A tryptophan on a loop marks the binding site on the target, a bacterial [ribosomal protein bS18]-alanine N-acetyltransferase. The site also takes in a helix, several strands of mixed polar and nonpolar character, and a pair of adjacent tyrosines. The binder is a 64-residue minibinder with three helices.

Target sequence: MSASIRPEAQAQTRAMSPADVYAVAEVEKSSYQFPWSIGIFRDCLLAGYYSQVLEVSGVVSGYSIMSVAGTEAHLLNICVHPSCQRLGYGRQLLNSVLLRADELGVEQVFLEVRPSNDIAIALYESVGFKLVGTHLSYYQAVDGRQDAVIYAVSISSIH

Starting binder: DVFKEFFYYRRKAFYIIKAEQDEETIRILLKIAKKMEKAYNKGDKKGLEEAINEYIKFVEKYYQ

This is the structural model for those sequences.
Amino acid sequence: MSASIRPEAQAQTRAMSPADVYAVAEVEKSSYQFPWSIGIFRDCLLAGYYSQVLEVSGVVSGYSIMSVAGTEAHLLNICVHPSCQRLGYGRQLLNSVLLRADELGVEQVFLEVRPSNDIAIALYESVGFKLVGTHLSYYQAVDGRQDAVIYAVSISSIH
Amino acid sequence: DVFKEFFYYRRKAFYIIKAEQDEETIRILLKIAKKMEKAYNKGDKKGLEEAINEYIKFVEKYYQ
């Protein structure tokens, strides 16, 4: 029964505004061990980064932040509240990011992800992202050194 | 060419920003990344070199 009134009929993306940062921070706190503060989200907006929110039934339930420079963009983060995960909203938000990148004349979008994050990698690959390199971590982690893998998509390849 | 190096250093800064736990470090790196981006968009070679050097010096302290 709940599937017959699925939120995707009421889900939409829109530009993030300063009024959204409290709700975005709550999504962040629910999703990450080391969440970004409201101040960091404000810094991203002041930097002019393309920032979106995902609303589900009028409730901010996800966000994305993308930096654009020239024909390249960097997806800094994309996040969906845990209670809304595995319902296609992550893909919906990612597709909205890629559509906006295309509108802005971006040719390639880059992101970095931990190699152990199989769920995120599968999502990125499903929309055309491909592994383009590695970035050796110079962070010390509790359980050892961490690398990041670099993924990119060419906007022309997803039309 | 420093304009080619911009993309490398911007990506490194964002990697640290995503992995870092310390809010002050994140906010400093966001400011440095913004300086790099502004200089790049304006074609300001000297400004970009300065912002990249600021990143490098900050990261050296970070990994002590």

Every structure and binding effect described here is predicted by computation, and none is measured. Each round edits the incumbent, meaning the best binder so far, and is compared with it.

Round 1 combines F14W, Y15N and E37Y. On binder helix 1, Phe14 rests against target Tyr49, Ser67, His74 and Leu76, and Tyr15 against target Glu112, His135, Tyr139 and Ala148. On helix 2, Glu37 hydrogen-bonds to target Tyr49 and Ser67. Predicted affinity is severely compromised, and the edits are dropped. The variant cannot be placed reliably on the target, so contacts cannot apportion the blame.

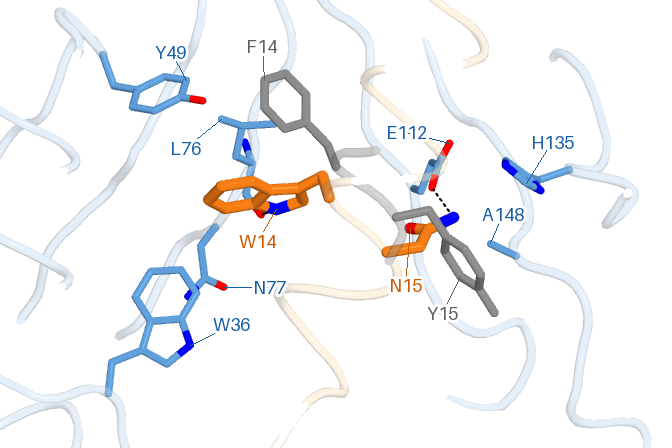
F14W and Y15N near target Tyr49, Leu76 and Glu112, with old side chains gray, new ones orange and target residues blue. In every panel, a dashed line is a polar contact in that particular model; some don't hold up in repeat predictions, and the text doesn't count them.

Round 2 tests F14W alone, enlarging the ring that meets target Tyr49, Ser67, His74 and Leu76. The modelled effect is a probable impairment, and the binder keeps Phe14. The tryptophan still touches target Tyr49 and Leu76 but loses Ser67 and His74, and packing lapses elsewhere on all three binder helices. The indole may be too bulky to seat against the target's strands.

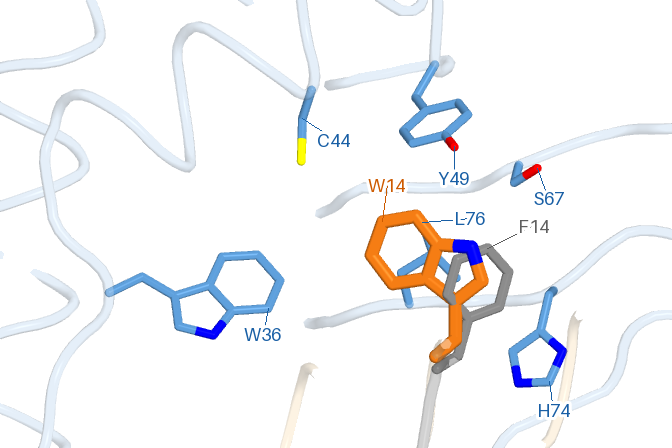
F14W among target Tyr49, Ser67, His74 and Leu76.

Round 3 makes Y15L, replacing the ring that lies against target Glu112, His135, Tyr139 and Ala148. The binder is expected to be neither tighter nor looser, and the incumbent stays. Leucine retains only target Glu112 and His135, which suggests that partial nonpolar coverage of this patch is sufficient.

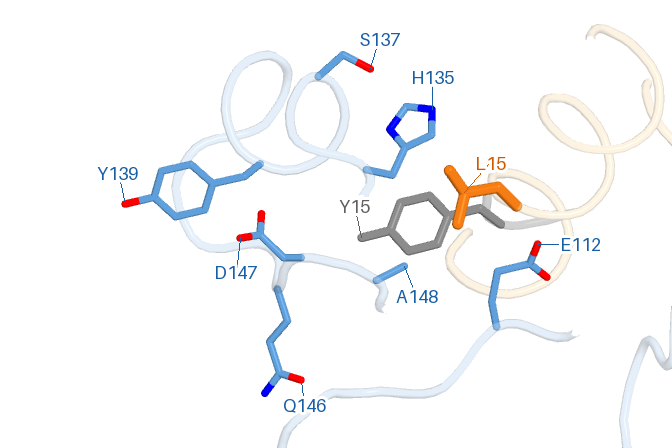
Y15L beside target Glu112, His135, Tyr139 and Ala148.

Round 4 applies R10S to a helix 1 arginine that hydrogen-bonds to target Ser67. The variant is predicted to bind about as well as the incumbent and is not adopted. Serine makes no lasting contact, and binder Glu37 releases target Tyr49. Meanwhile, binder Lys34 reaches that tyrosine and binder Asn41 hydrogen-bonds to the backbone of target Gly70, possibly offsetting the losses.

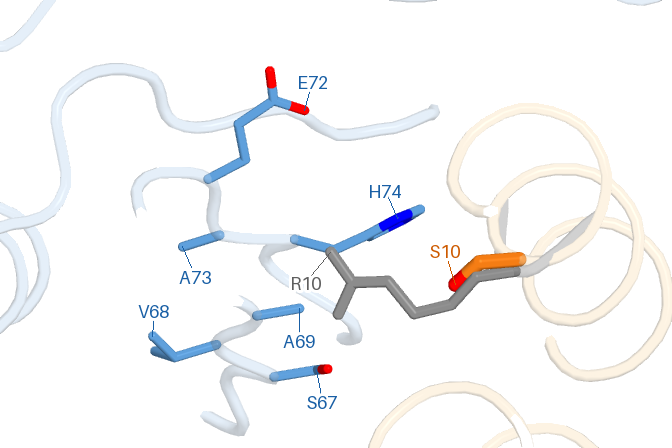
R10S near target Ser67, Ala69 and Glu72.

Round 5 introduces A33F on helix 2, where the alanine only grazes target Tyr49. The computed verdict is reduced binding, so alanine remains. The new ring engages that tyrosine no better, while binder Phe14 loses target Ser67 and binder Leu30 loses target Cys44. The added bulk probably disturbs neighboring packing without supplying its own.

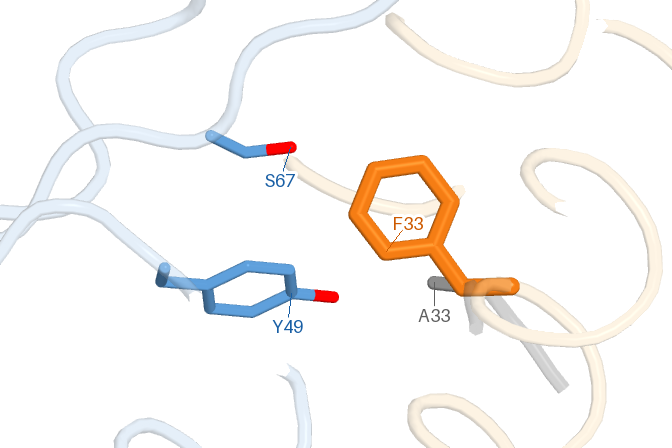
A33F near target Tyr49 and Ser67.

Round 6 makes I17W on helix 1, where the isoleucine leans on the target's loop tryptophan, Trp36. Predicted affinity is compromised, and the edit is discarded. The indole keeps that contact and adds target Cys44 and Leu76, but other helix 1 residues lose target His135, Tyr139 and Ala148. A local gain in packing seems to cost the helix its fit elsewhere.

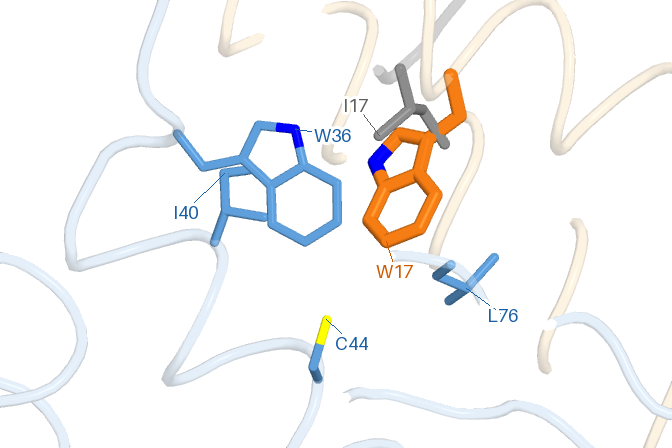
I17W among target Trp36, Ile40, Cys44 and Leu76.

Round 7 combines F7W, R11N and Y62F. Binder Phe7 touches target Glu72, while binder Arg11 forms a salt bridge with that glutamate and lies along target His74 and Phe110. On helix 3, Tyr62 meets target Tyr139. The prediction is a probable impairment, and the incumbent stands. The tryptophan adds target Ala69, the asparagine hydrogen-bonds to target His74 but forfeits the salt bridge, and the phenylalanine disengages. The lost charge pair is a plausible cause, though it is not tested separately.

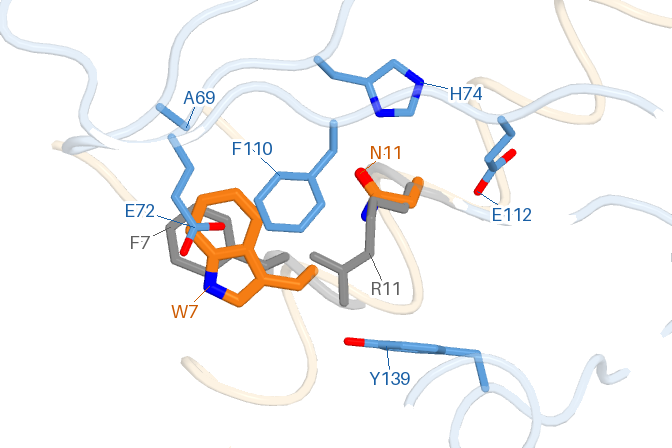
R11N and F7W near target Ala69, Glu72, His74 and Phe110.

Round 8 brings together Q21K, K34R and N41E. Gln21, in the binder loop after helix 1, touches target Phe34. On helix 2, Lys34 contacts target Ala47 and hydrogen-bonds to its backbone, and Asn41 skims target Ala69 and Gly70. The binder is expected to be tighter, and the variant becomes the incumbent. Binder Lys21 keeps target Phe34, binder Arg34 keeps target Ala47 without the hydrogen bond, and binder Glu41 only brushes target Val68. These contacts do not explain the gain, and no single edit can be credited.

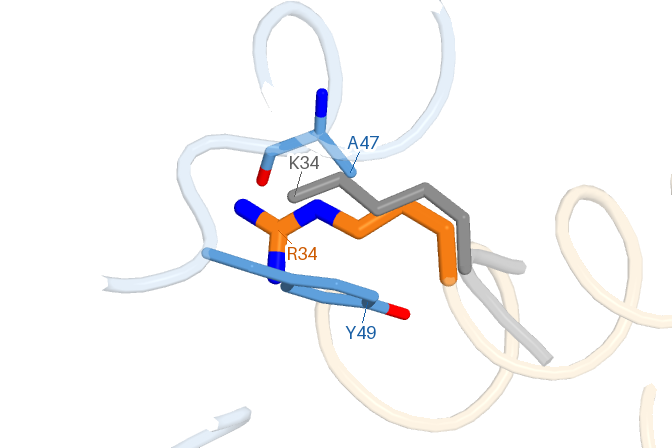
K34R beside target Ala47 and Tyr49.

Round 9 applies K21P to the new loop lysine, which rests on target Phe34. The variant is predicted to bind worse than the incumbent, so lysine is kept. Proline preserves the contact, leaving the loss unexplained at the interface. Its rigid backbone or its lack of charge may be responsible.

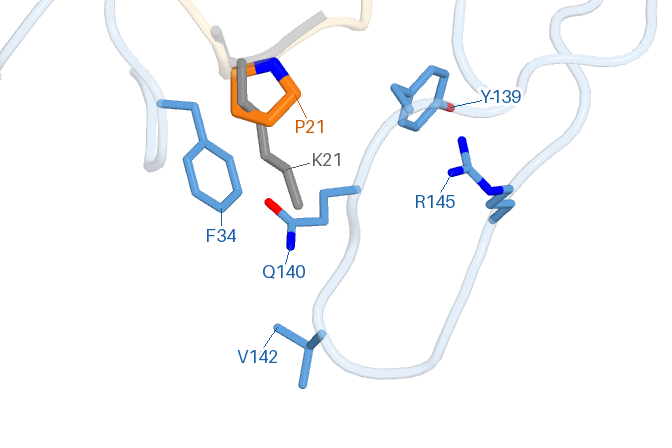
K21P near target Phe34, Val142 and Arg145.

Round 10 makes A33E, placing an acid where the binder's alanine lies just within reach of target Tyr49. The computed verdict is greatly reduced binding, and the edit is rejected. Glutamate hydrogen-bonds to the tyrosine, but the binder shifts, and its Phe7, Tyr15 and Arg34 lose target Glu72, Ala148 and Ala47, respectively. Together with A33F, this suggests that the position has little room for a larger side chain, whether polar or nonpolar.

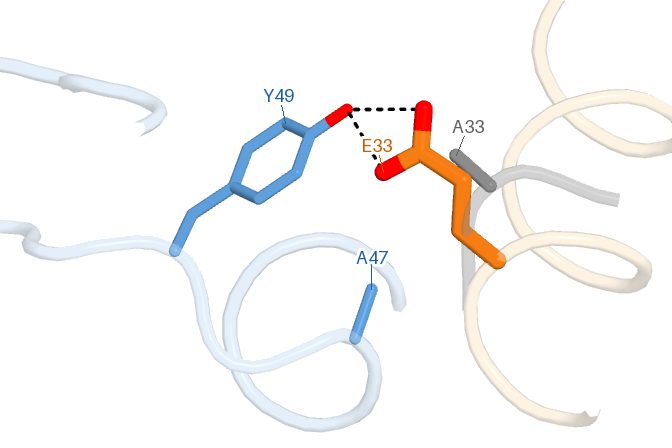
A33E near target Ala47 and Tyr49, with the old binder laid onto the new pose.

Round 11 alters helix 1 with F6V, R10N and R11L. Binder Phe6 and Arg10 both touch target Ala69, and in this incumbent Arg10 hydrogen-bonds to the side chain and backbone of target Ser67. Binder Arg11 pairs with target Glu72. Predicted affinity is severely compromised, and none of the edits is kept. Valine and asparagine make no stable contact, while leucine meets target His74 and Glu112 with no salt bridge. The shorter side chains probably cannot span the gap to their former partners, although each edit's share is unknown.

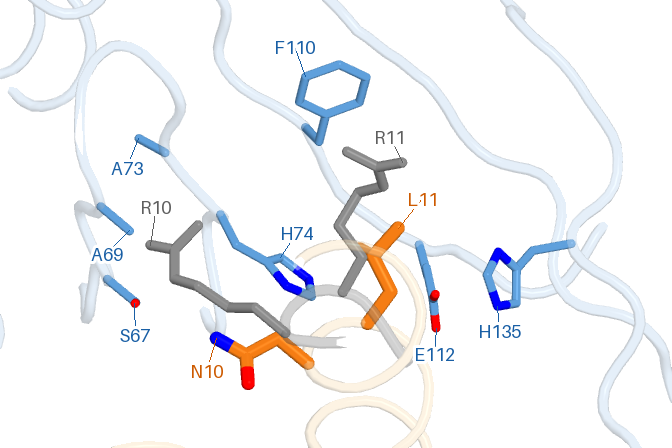
R11L and R10N near target Ser67, Ala69, His74 and Glu112.

Round 12 tests I16Y on helix 1. The isoleucine touches target Tyr138 and Tyr139 in the starting design but has no persistent partner in the incumbent. The modelled result is a probable wash, and isoleucine stays. Tyrosine finds no partner either, which may explain the indifference.

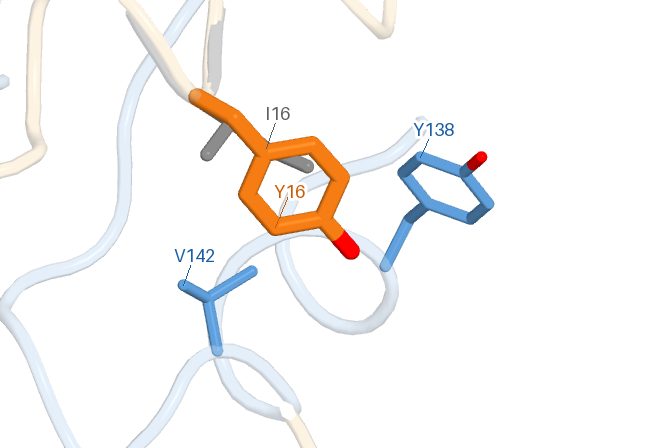
I16Y near target Tyr138 and Val142.

Round 13 makes Y63F, removing the hydroxyl from a helix 3 ring that sits against target Tyr138. Binding is expected to be neither tighter nor looser, so the incumbent is retained. Phenylalanine instead meets target Tyr139, Val142 and Asp143, apparently an even trade that does not depend on the hydroxyl.

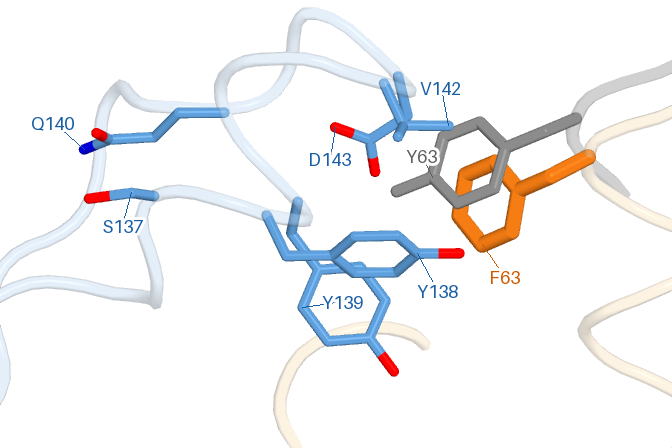
Y63F beside target Tyr138, Tyr139, Val142 and Asp143.

Round 14 introduces K12Q on helix 1, where the lysine has only marginal contact with target His135. The variant is predicted to bind better than the incumbent and replaces it. Glutamine settles against target Tyr138. A shorter, neutral amide may suit that aromatic surface because it is less costly to shield from water than a charged amine.

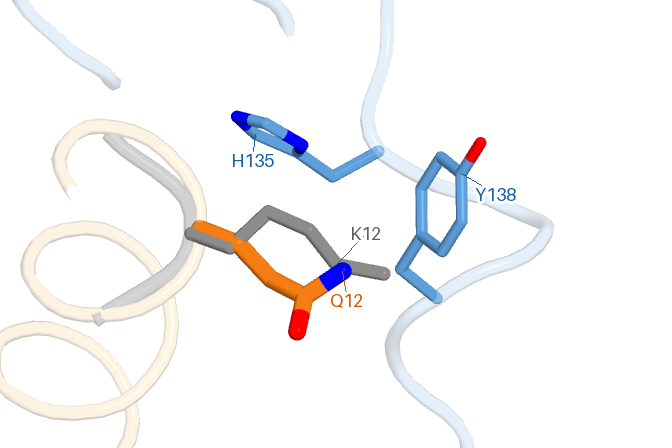
K12Q near target His135 and Tyr138.

Round 15 makes E23D at the start of helix 2, where the glutamate hydrogen-bonds to target Ser37 and touches target Ile40. The computed verdict is improved binding, and the edit is carried forward. Aspartate keeps the same partners. Elsewhere, binder Phe7 gains target Ala69 and binder Lys21 hydrogen-bonds to the backbone of target Gly144, while binder Ile17 eases off target Trp36. The shorter acid may hold its hydrogen bond with less flexibility and let the binder seat more favorably.

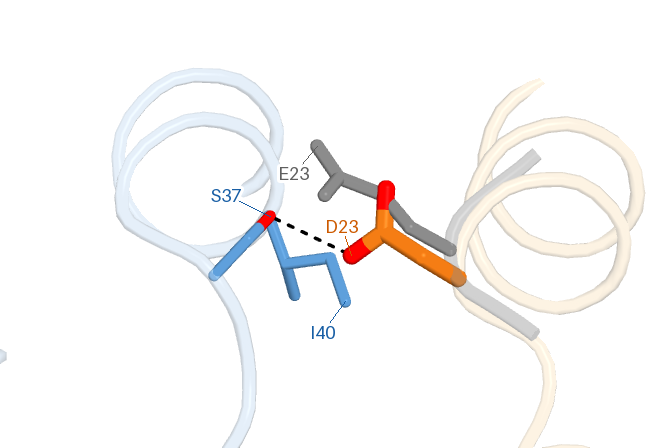
E23D beside target Ser37 and Ile40.

Round 16 combines R10M, F14Y and I26P. Binder Arg10 now has a salt bridge with target Glu72 as well as its hold on target Ser67 and Ala69. Binder Phe14 covers target Ser67, His74 and Leu76, and Ile26 on helix 2 meets target Ile40. The prediction is a probable impairment, and a large one, so the incumbent stands. Tyrosine and proline keep the old partners, but methionine disengages and binder Lys21 loses its bond to target Gly144. Loss of the arginine's polar contacts, a proline within a helix and a partly buried hydroxyl could each contribute.

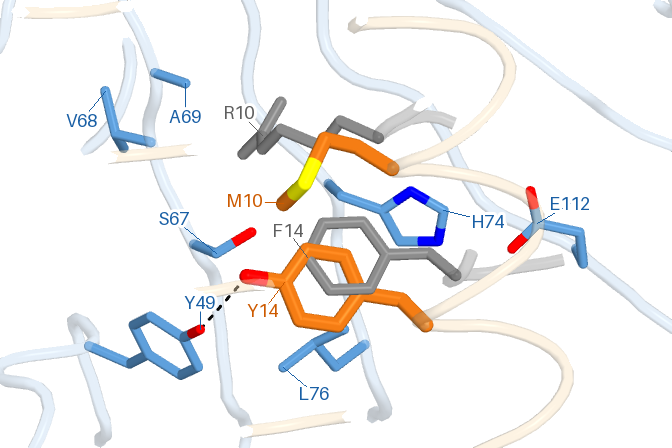
F14Y and R10M near target Ser67, Ala69, His74 and Leu76.

Round 17 applies I17T to the isoleucine that now only grazes target Trp36. The binder is expected to be looser, and the edit is dropped. Threonine forms a backbone hydrogen bond with that tryptophan, but binder Arg10 loses part of its hold on target Ser67, and binder Phe7 leaves target Ala69. As with I17W, other helix 1 contacts suffer, suggesting that a medium-sized nonpolar residue here helps position the helix.

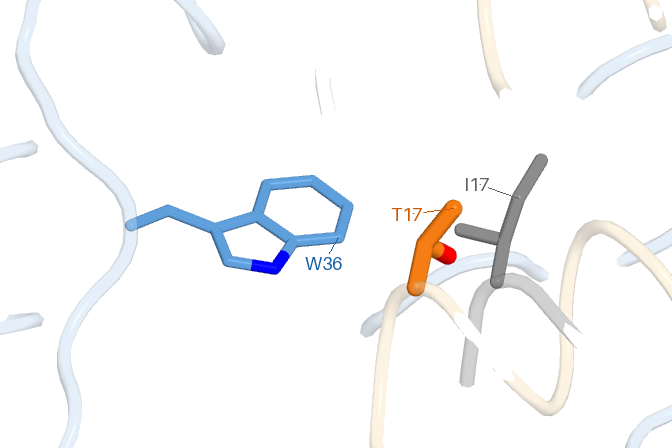
I17T beside target Trp36.

The best design overall is the round 15 incumbent, which carries K12Q, Q21K, E23D, K34R and N41E. It is predicted to bind far better than the starting design, and its interface is modelled with confidence.

Final binder: DVFKEFFYYRRQAFYIIKAEKDDETIRILLKIARKMEKAYEKGDKKGLEEAINEYIKFVEKYYQ

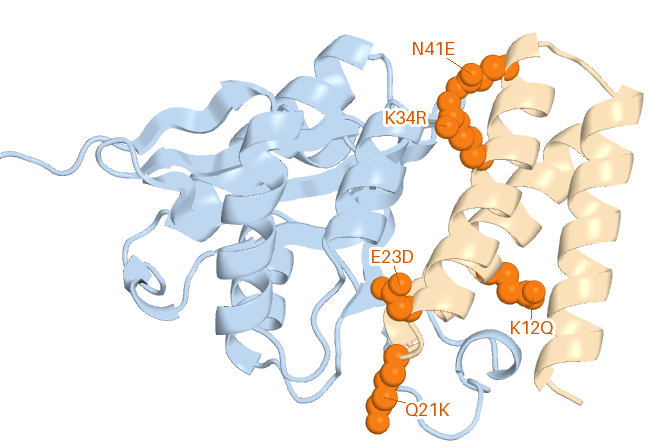
The final complex, with the target pale blue, the binder pale orange and the side chains that differ from the start as orange spheres.

The predictions favor a binder whose first helix lays aromatic and long basic side chains across the target's strands. Binder Phe6 and Phe7 cover target Ala69, binder Arg10 and Arg11 pair with target Glu72, and binder Phe14 fits against target Ser67, His74 and Leu76. Support for the arginines comes from contacts and combined edits, and R10S alone is neutral in the starting design. On helix 2, Ile26 meets target Ile40, Arg27 pairs with target Asp43, and Glu37 hydrogen-bonds to target Tyr49 and Ser67, although none is tested alone.

The predictions also favor a neutral amide at binder position 12 beside target Tyr138, a short acid at position 23 beside target Ser37, and binder Lys21, Arg34 and Glu41 as a set. Binder positions 15, 16 and 63 tolerate the single edits tried. The changes to avoid are tryptophan at 14, tryptophan or threonine in place of isoleucine at 17, proline at 21, and large side chains in place of alanine at 33. On this target, a new local contact is often not worth the fit it appears to cost elsewhere.